# Side-chain changes in a nanobody against a putative acetyltransferase from Massilia

Target sequence: MTVPLQPADSRFAIERATREDQVLLFRMLQFYYFEATQWSGEDLLEDGLFESDPAGVASYCEPDGVDAAWLLKVDGHPAGVVLVELIPFEGGQIRELADLFVMPKYRGLGLAEAATRKIVPGHEGPWLVSVFRKDERALRYWQGAFARLPFRSVQPGPHHALFHQFIINGDVPD

Starting nanobody, numbered sequentially like the target: QVQLQESGGGLVQAGGSLRLSCAASGNINSFYRTGWYRQAPGKEREFVAAIMRFSLTIYADSVKGRFTISRDNAKNTVYLQMNSLKPEDTAVYYCASYLDVYWGQGTQVTVSS

The predicted pose of the binder on its target:
Amino acid sequence: MTVPLQPADSRFAIERATREDQVLLFRMLQFYYFEATQWSGEDLLEDGLFESDPAGVASYCEPDGVDAAWLLKVDGHPAGVVLVELIPFEGGQIRELADLFVMPKYRGLGLAEAATRKIVPGHEGPWLVSVFRKDERALRYWQGAFARLPFRSVQPGPHHALFHQFIINGDVPD
Amino acid sequence: QVQLQESGGGLVQAGGSLRLSCAASGNINSFYRTGWYRQAPGKEREFVAAIMRFSLTIYADSVKGRFTISRDNAKNTVYLQMNSLKPEDTAVYYCASYLDVYWGQGTQVTVSS
């Protein structure tokens, strides 16, 4: 009897960060900042970090917070982060997928797409996605995700000098 | 409603320094993705520098190494430290926040040769 291979997503854990995760989140984001130097031009600080103040991530770890972080794991190992923020938008507010980072070792497994599917269920919205214009990898990811994930709509967002912006499920009439 | 107010502009000799401030008021939320733009007479507004929610910074090539953007969250203020100023840096400097939803009125920087 042949047992089928487990789906790749059975290896994934995609969970909201809690206060106990604050140090892990802070350290995971340093790897994202390191990779971002390819287009940001940011220099490493004297203490060997791109950001020295861990208090900056505390709001993402609050259970009642308007901001959230999701920790992505593969086979129990930390593998990525997604940040979600509630921001002002067109006289109201919109939820933004602010950052999505997967460690290079864990790319190509469908982890980012599994995380997106869990965080943005297909008919819920609106969501804003902002992709830095120089970040070609992120743009390719989102273009693929827009084609494959069951969103009701994907529309261009407002023009921004640094970002391509997209609105997911923003087709509710006036 | 959020209002942004720039300050710290002025006249300075080439090679000098200025520090601009962008203070947010009226309300409430920490502001995100705050940036500086500038516009010289007869030119299009151009990007100068931006700071993200965790001090990730982005600079235009023309100012890298000379300008530093920073943030003081307790004061809801973003700063632009401008060193080694050149006459080409002469412009009105604007801050913008919340993905350029909110803009200040601008502060003049004039760099004499």

All structures and binding outcomes described here are computed predictions, not measurements.

## R53A/F54S

The first candidate changes two CDR2 residues of the starting design, which serves as the parent. Binder R53 forms salt bridges with target E85 and D99, while binder F54 lies against target L29, Y33, G56, V57, Y60 and L83. R53A/F54S yields a binder predicted to grip the target less firmly than the parent, and it is set aside. No reliable pose emerges. Losing both a complementary charge and a hydrophobic anchor is a plausible cause, but their effects cannot be separated.

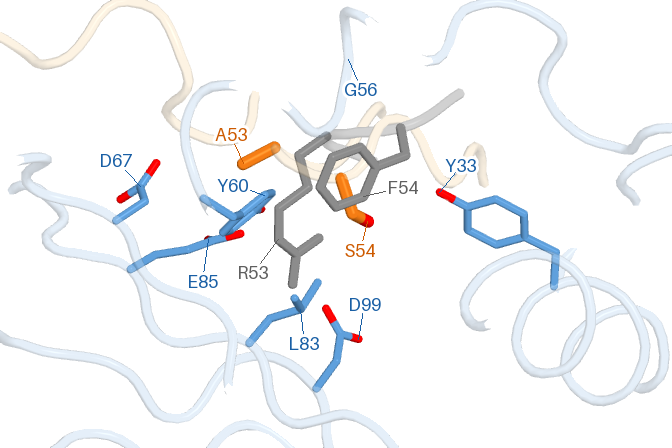
F54S and R53A near target Y33, Y60, E85 and D99, with old side chains in gray, new ones in orange and target residues in blue. These views use one predicted model apiece and draw its polar contacts as dashes; the text goes by what most predictions agree on, which may be fewer bonds.

## Y32L/F54R/L99W/Y102H

Besides F54, this candidate replaces binder Y32, which hydrogen-bonds to target D67, binder L99, which contacts target H160 and F163, and binder Y102, which rests on target P88. According to the model, these changes likely diminish binding greatly, so the parent stands. Again the binder cannot be placed with confidence. Arginine may be poorly suited to the largely nonpolar surroundings of position 54, although any of the changes could contribute.

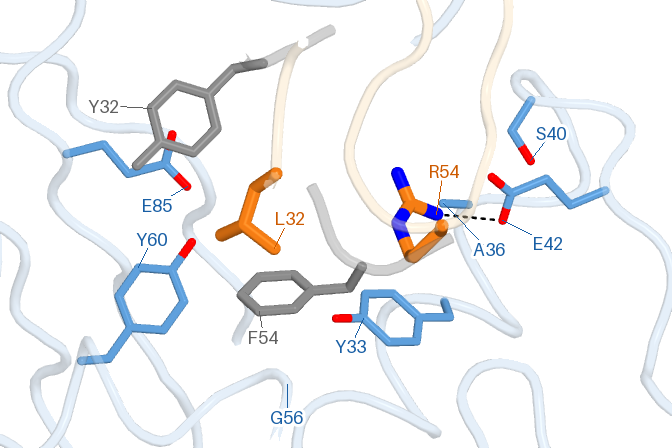
F54R and Y32L, shown with target Y33, E42, Y60 and E85.

## Y102F

Y102F removes the hydroxyl from the CDR3 ring that rests on target P88. Following this change, the modelled complex shows essentially unchanged binding, and the parent is retained. Phenylalanine only grazes P88, while binder R53 gains contact with target Y60. The hydroxyl thus appears to contribute little.

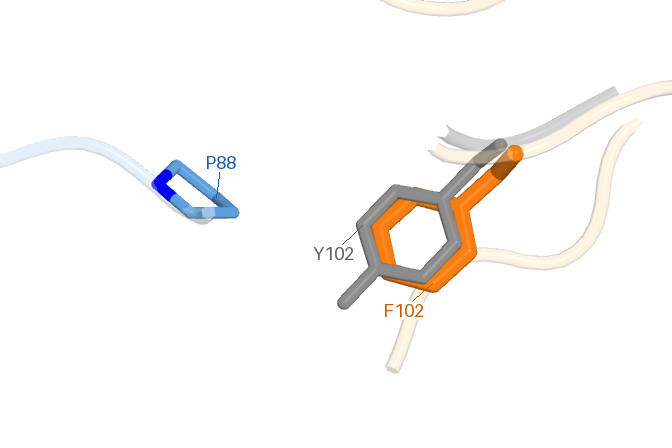
Y102F beside target P88.

## R33W/R53T/F54L/L99Q

Binder R33, in CDR1, forms salt bridges with target E85 and E96. It is replaced together with the acid-pairing R53 and the hydrophobic contacts F54 and L99. The variant's predicted affinity is lower than the parent's, and it is dropped.

Binder W33 turns to target H160 and F163, T53 hydrogen-bonds to target E85, and L54 keeps much of the hydrophobic site, though not L83. Binder Q99 barely reaches the target. Removing both arginines from an acidic surface may be costly, but no change is isolated.

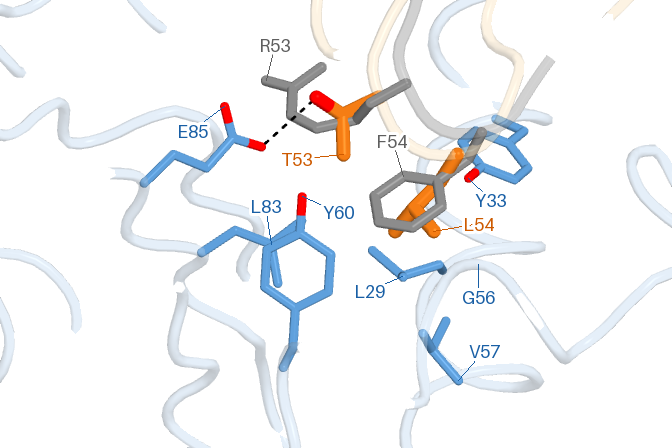
F54L and R53T among target L29, Y33, Y60, L83 and E85.

## I58W

Binder I58, in CDR2, sits against a hydrophobic patch formed by target W39, F132 and L162. I58W yields a binder expected to hold the target less firmly, and isoleucine stays. Tryptophan keeps these contacts and adds target S40, so the contacts alone do not explain the result. The indole may be too bulky to sit comfortably.

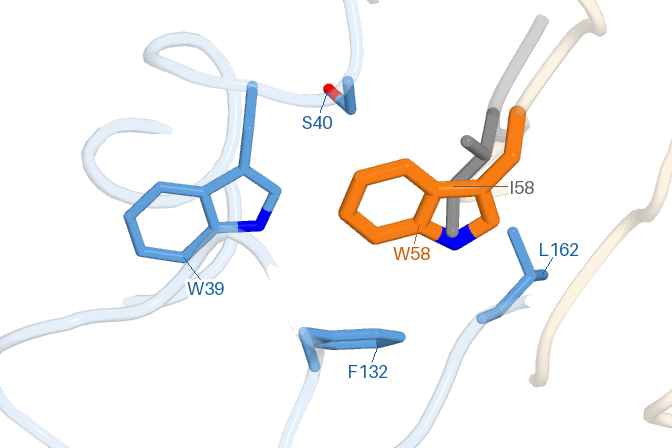
I58W with target W39, S40, F132 and L162.

## D100S

Binder D100, in CDR3, lies against target H160 and hydrogen-bonds to it. The model indicates that D100S likely weakens binding, so the change is not kept. Serine scarcely contacts H160, and neighbouring binder L99 loses target F163. The aspartate may help hold this loop in place.

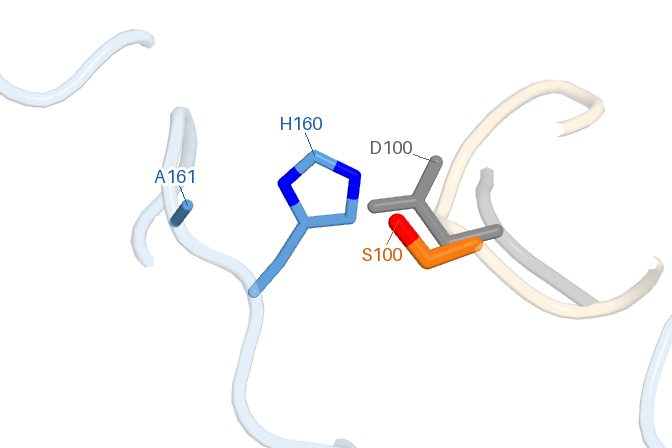
D100S near target H160 and A161.

## F54V/S55G/T57K/L99F

In the parent, binder F54 occupies the site around target L29 and Y60, S55 hydrogen-bonds to target E51, T57 makes a backbone hydrogen bond to target E42, and L99 contacts target H160 and F163. Following these changes, the complex shows improved predicted binding, and the candidate becomes the parent.

Binder V54 retains target L29, Y60 and L83 and adds a backbone hydrogen bond to target Y33. G55 makes little contact, but K57 lies against E42 and forms a salt bridge with E51, while F99 keeps the leucine's partners. Binder R53 gives up its salt bridge with target E85 and engages S59, Y60 and D67. The added positive charge plausibly suits the acidic loops, although the gain belongs to the set as a whole.

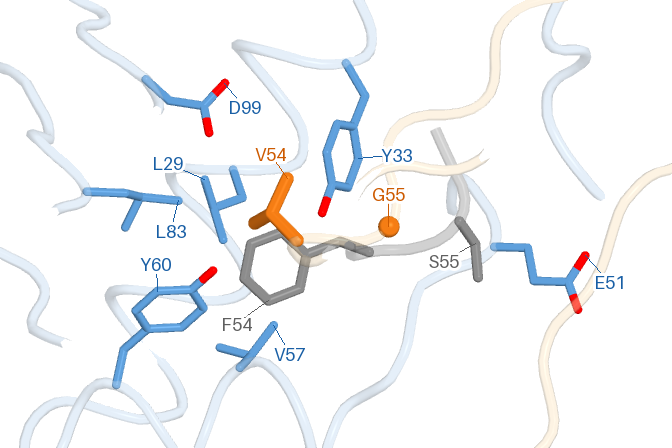
F54V and S55G with target L29, Y33, E51, Y60 and L83.

## R53K

Binder R53 now forms a salt bridge with target D67, hydrogen-bonds to S59 and contacts Y60 and E85. The computed affinity of the R53K variant is higher than the parent's, and lysine is carried forward. It keeps the D67 salt bridge and the E85 contact but releases S59 and Y60. The shrinking contacts do not account for the gain; perhaps the smaller charged group fits more easily between the acids.

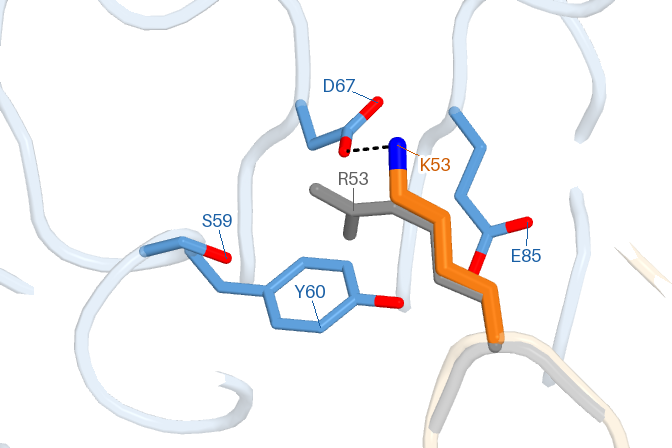
R53K among target S59, Y60, D67 and E85.

## I58D

I58D places a carboxylate where the binder's isoleucine contacts target W39 and F132. It yields a binder predicted to grip less firmly than the parent, and it is discarded. Aspartate forms a salt bridge with target K134 but leaves the aromatic patch. Binder D61 loses its own salt bridge with K134, and the hydrogen bonds from binder Y59 to target S40 and from binder N73 to target D53 disappear. The new ion pair seems a poor exchange for nonpolar packing and these neighbouring bonds.

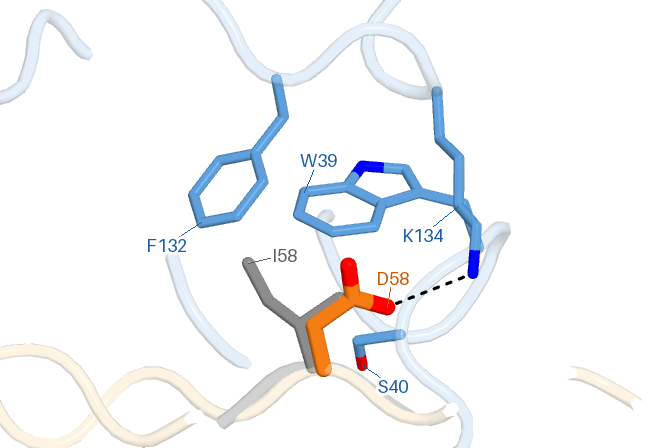
I58D with target W39, S40, F132 and K134.

## Y32S/R33Y

In this parent, binder Y32 contacts target I87, and binder R33 pairs with target E96. By the model's account, Y32S/R33Y likely has little effect on binding, and the parent remains. Binder S32 makes only marginal contact, while the new tyrosine meets target F163. Binder F99 gains target I87 and E96, and D100 hydrogen-bonds to target H160. These additions may offset the lost salt bridge, which appears dispensable here.

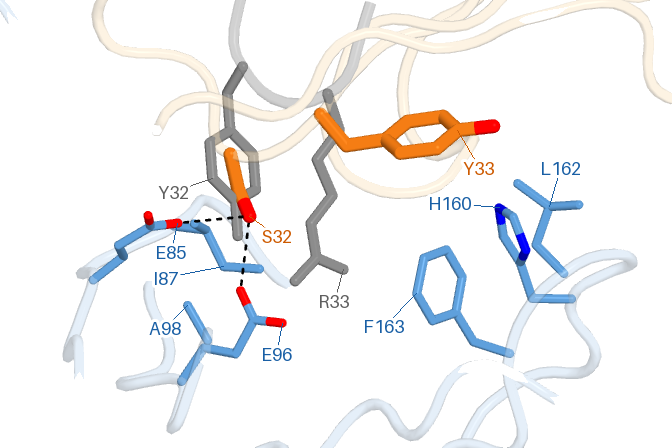
R33Y and Y32S near target E85, I87, E96 and F163.

## R33K/L56Y/I58V/Y98E

Alongside R33 and I58, this candidate changes binder L56, which contacts target Y32, Y33 and W39, and binder Y98, which rests on target P88. Following these changes, the complex shows impaired binding in the prediction, and none is adopted.

Binder K33 leaves target E96 for H160, Y56 shifts toward target A36, S40 and E42, V58 keeps only F132, and E98 stays on P88. Binder K53 loses target E85, and V54 loses both L83 and its backbone hydrogen bond. The larger residue at 56 may displace CDR2, and an added acid may disagree with an acidic target, but neither is tested alone.

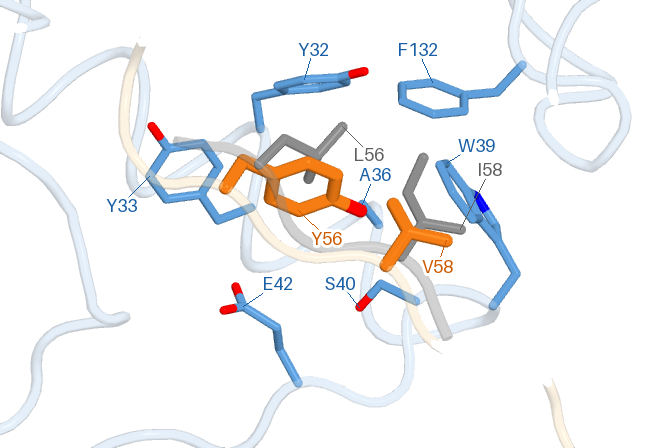
L56Y and I58V with target Y32, Y33, A36, W39 and F132.

## I58Q

I58Q substitutes a neutral, polar side chain for the binder isoleucine on target W39 and F132. The variant's predicted affinity is far lower than the parent's, and it is rejected. Glutamine keeps F132 but loses W39, despite added contacts from binder K53 and V54. Together with aspartate, this suggests that the patch disfavors polar groups, although the contacts do not explain the size of the drop.

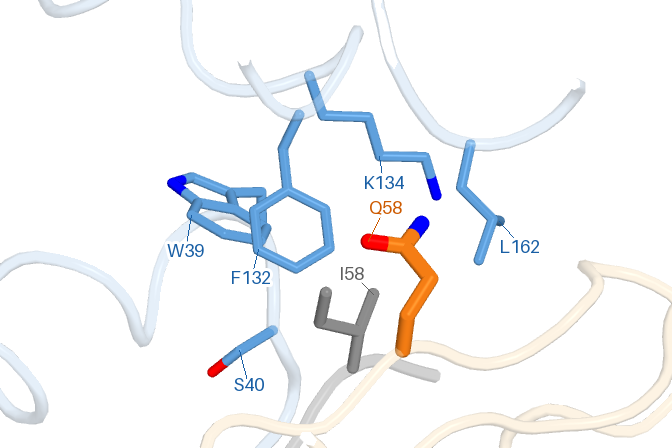
I58Q near target W39, S40, F132 and K134.

## I58V/Y98L

This candidate shortens binder I58, on target W39 and F132, and replaces binder Y98, on target P88. I58V/Y98L yields a binder predicted to grip the target far more firmly, and it becomes the parent.

Binder V58 contacts target W39, S40 and F132, while L98 packs against target F163 and makes a backbone hydrogen bond to H160. Binder N29 now reaches target P88, R33 reaches I87, and Y59 adds a backbone hydrogen bond to K134, although L56 loses W39 and F99 loses H160. The smaller nonpolar residues may let the binder settle more closely. Valine also appeared in a candidate predicted to be weaker, so its benefit, if any, depends on context, and neither change can take sole credit.

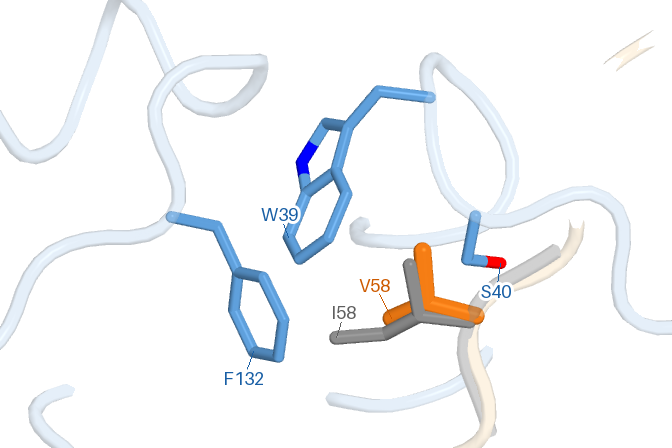
I58V against target W39, S40 and F132.

## S30F/R33Y/K53L/Y59K

Binder S30 only brushes target P88, whereas R33 and K53 form salt bridges with target E85 and D67, respectively. Binder Y59 lies along target G41 and E42, with backbone hydrogen bonds to S40 and K134. The model suggests that replacing all four likely diminishes binding sharply, so the parent stands.

Binder F30 finds no stable partner, Y33 meets target E96 and F163, L53 contacts target Y60, and K59 keeps only the S40 bond. Binder L98 also loses its bond to target H160. Since R33Y was tolerated in an earlier pairing, the losses at 53 and 59 are plausible causes, though not isolated ones.

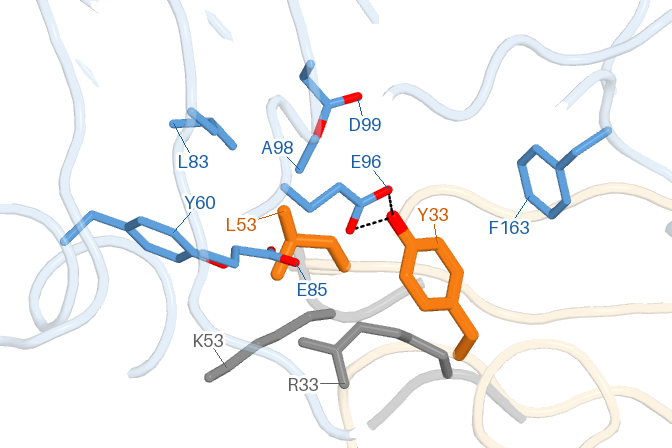
R33Y and K53L with target Y60, E85, E96 and F163.

## K53Y

K53Y alone replaces the binder lysine that pairs with target D67 and contacts E85. Following this change, the modelled complex shows impaired binding, and lysine is retained. Tyrosine rests on target Y60 instead of the acids, and binder Y59 loses its bond to target K134. An aromatic contact apparently cannot replace the positive charge here.

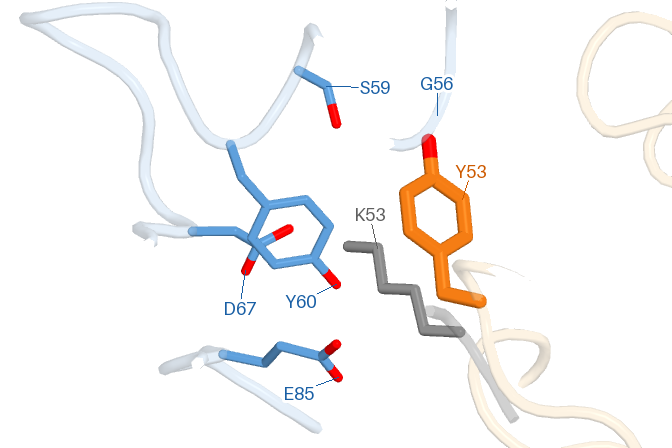
K53Y among target S59, Y60, D67 and E85.

## D100E

D100E lengthens a binder aspartate that now barely reaches target P88. The variant's expected affinity is lower than the parent's, so aspartate stays. Glutamate only skims target H160, while binder N29 loses P88 and F99 loses E96. With both shorter serine and longer glutamate disfavored, aspartate may support the shape of CDR3; its slight direct contact explains little.

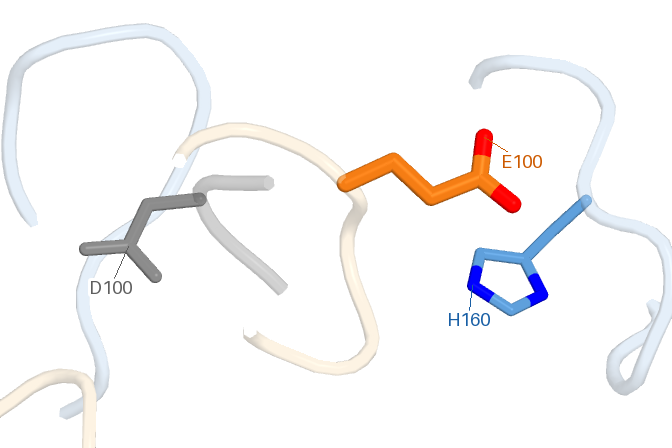
D100E near target H160, with the old binder superposed on the new pose.

## The resulting design

The best design is the I58V/Y98L candidate, which carries R53K/F54V/S55G/T57K/I58V/Y98L/L99F relative to the start. It is predicted to bind far better than the starting nanobody, with a confidently modelled interface.

Final sequence: QVQLQESGGGLVQAGGSLRLSCAASGNINSFYRTGWYRQAPGKEREFVAAIMKVGLKVYADSVKGRFTISRDNAKNTVYLQMNSLKPEDTAVYYCASLFDVYWGQGTQVTVSS

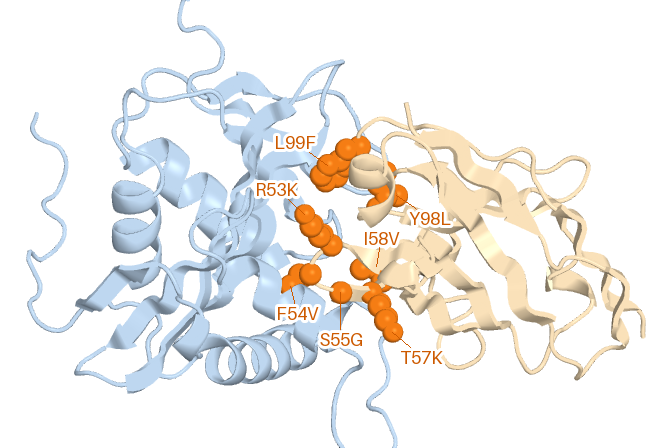
The whole final complex, with the target in pale blue, the binder in pale orange and the changed side chains as orange spheres.

## What the predictions favor against this target

CDR2 carries much of the interface, and the predictions favor positive charges there facing the target's acids: lysine at binder position 53 for D67 and E85 and, within a combined change, lysine at 57 for E42 and E51. Binder R33 also pairs with target E85, although it seems more replaceable.

The favored hydrophobic contacts in this loop are modest in size. Binder V54 meets target L29 and L83, L56 meets target Y33 and F132, and V58 meets target W39 and F132. Binder Y59 adds backbone bonds to target S40 and K134. In CDR3, the best design places nonpolar L98 and F99 on target F163, with F99 extending to I87 and L128, and keeps aspartate at 100.

The predictions argue against bulky, polar or acidic side chains at binder position 58, against trading the charge at 53 for an aromatic ring, and against serine or glutamate at 100. Serine and arginine at 54 are also suspect, though seen only in combination with other changes.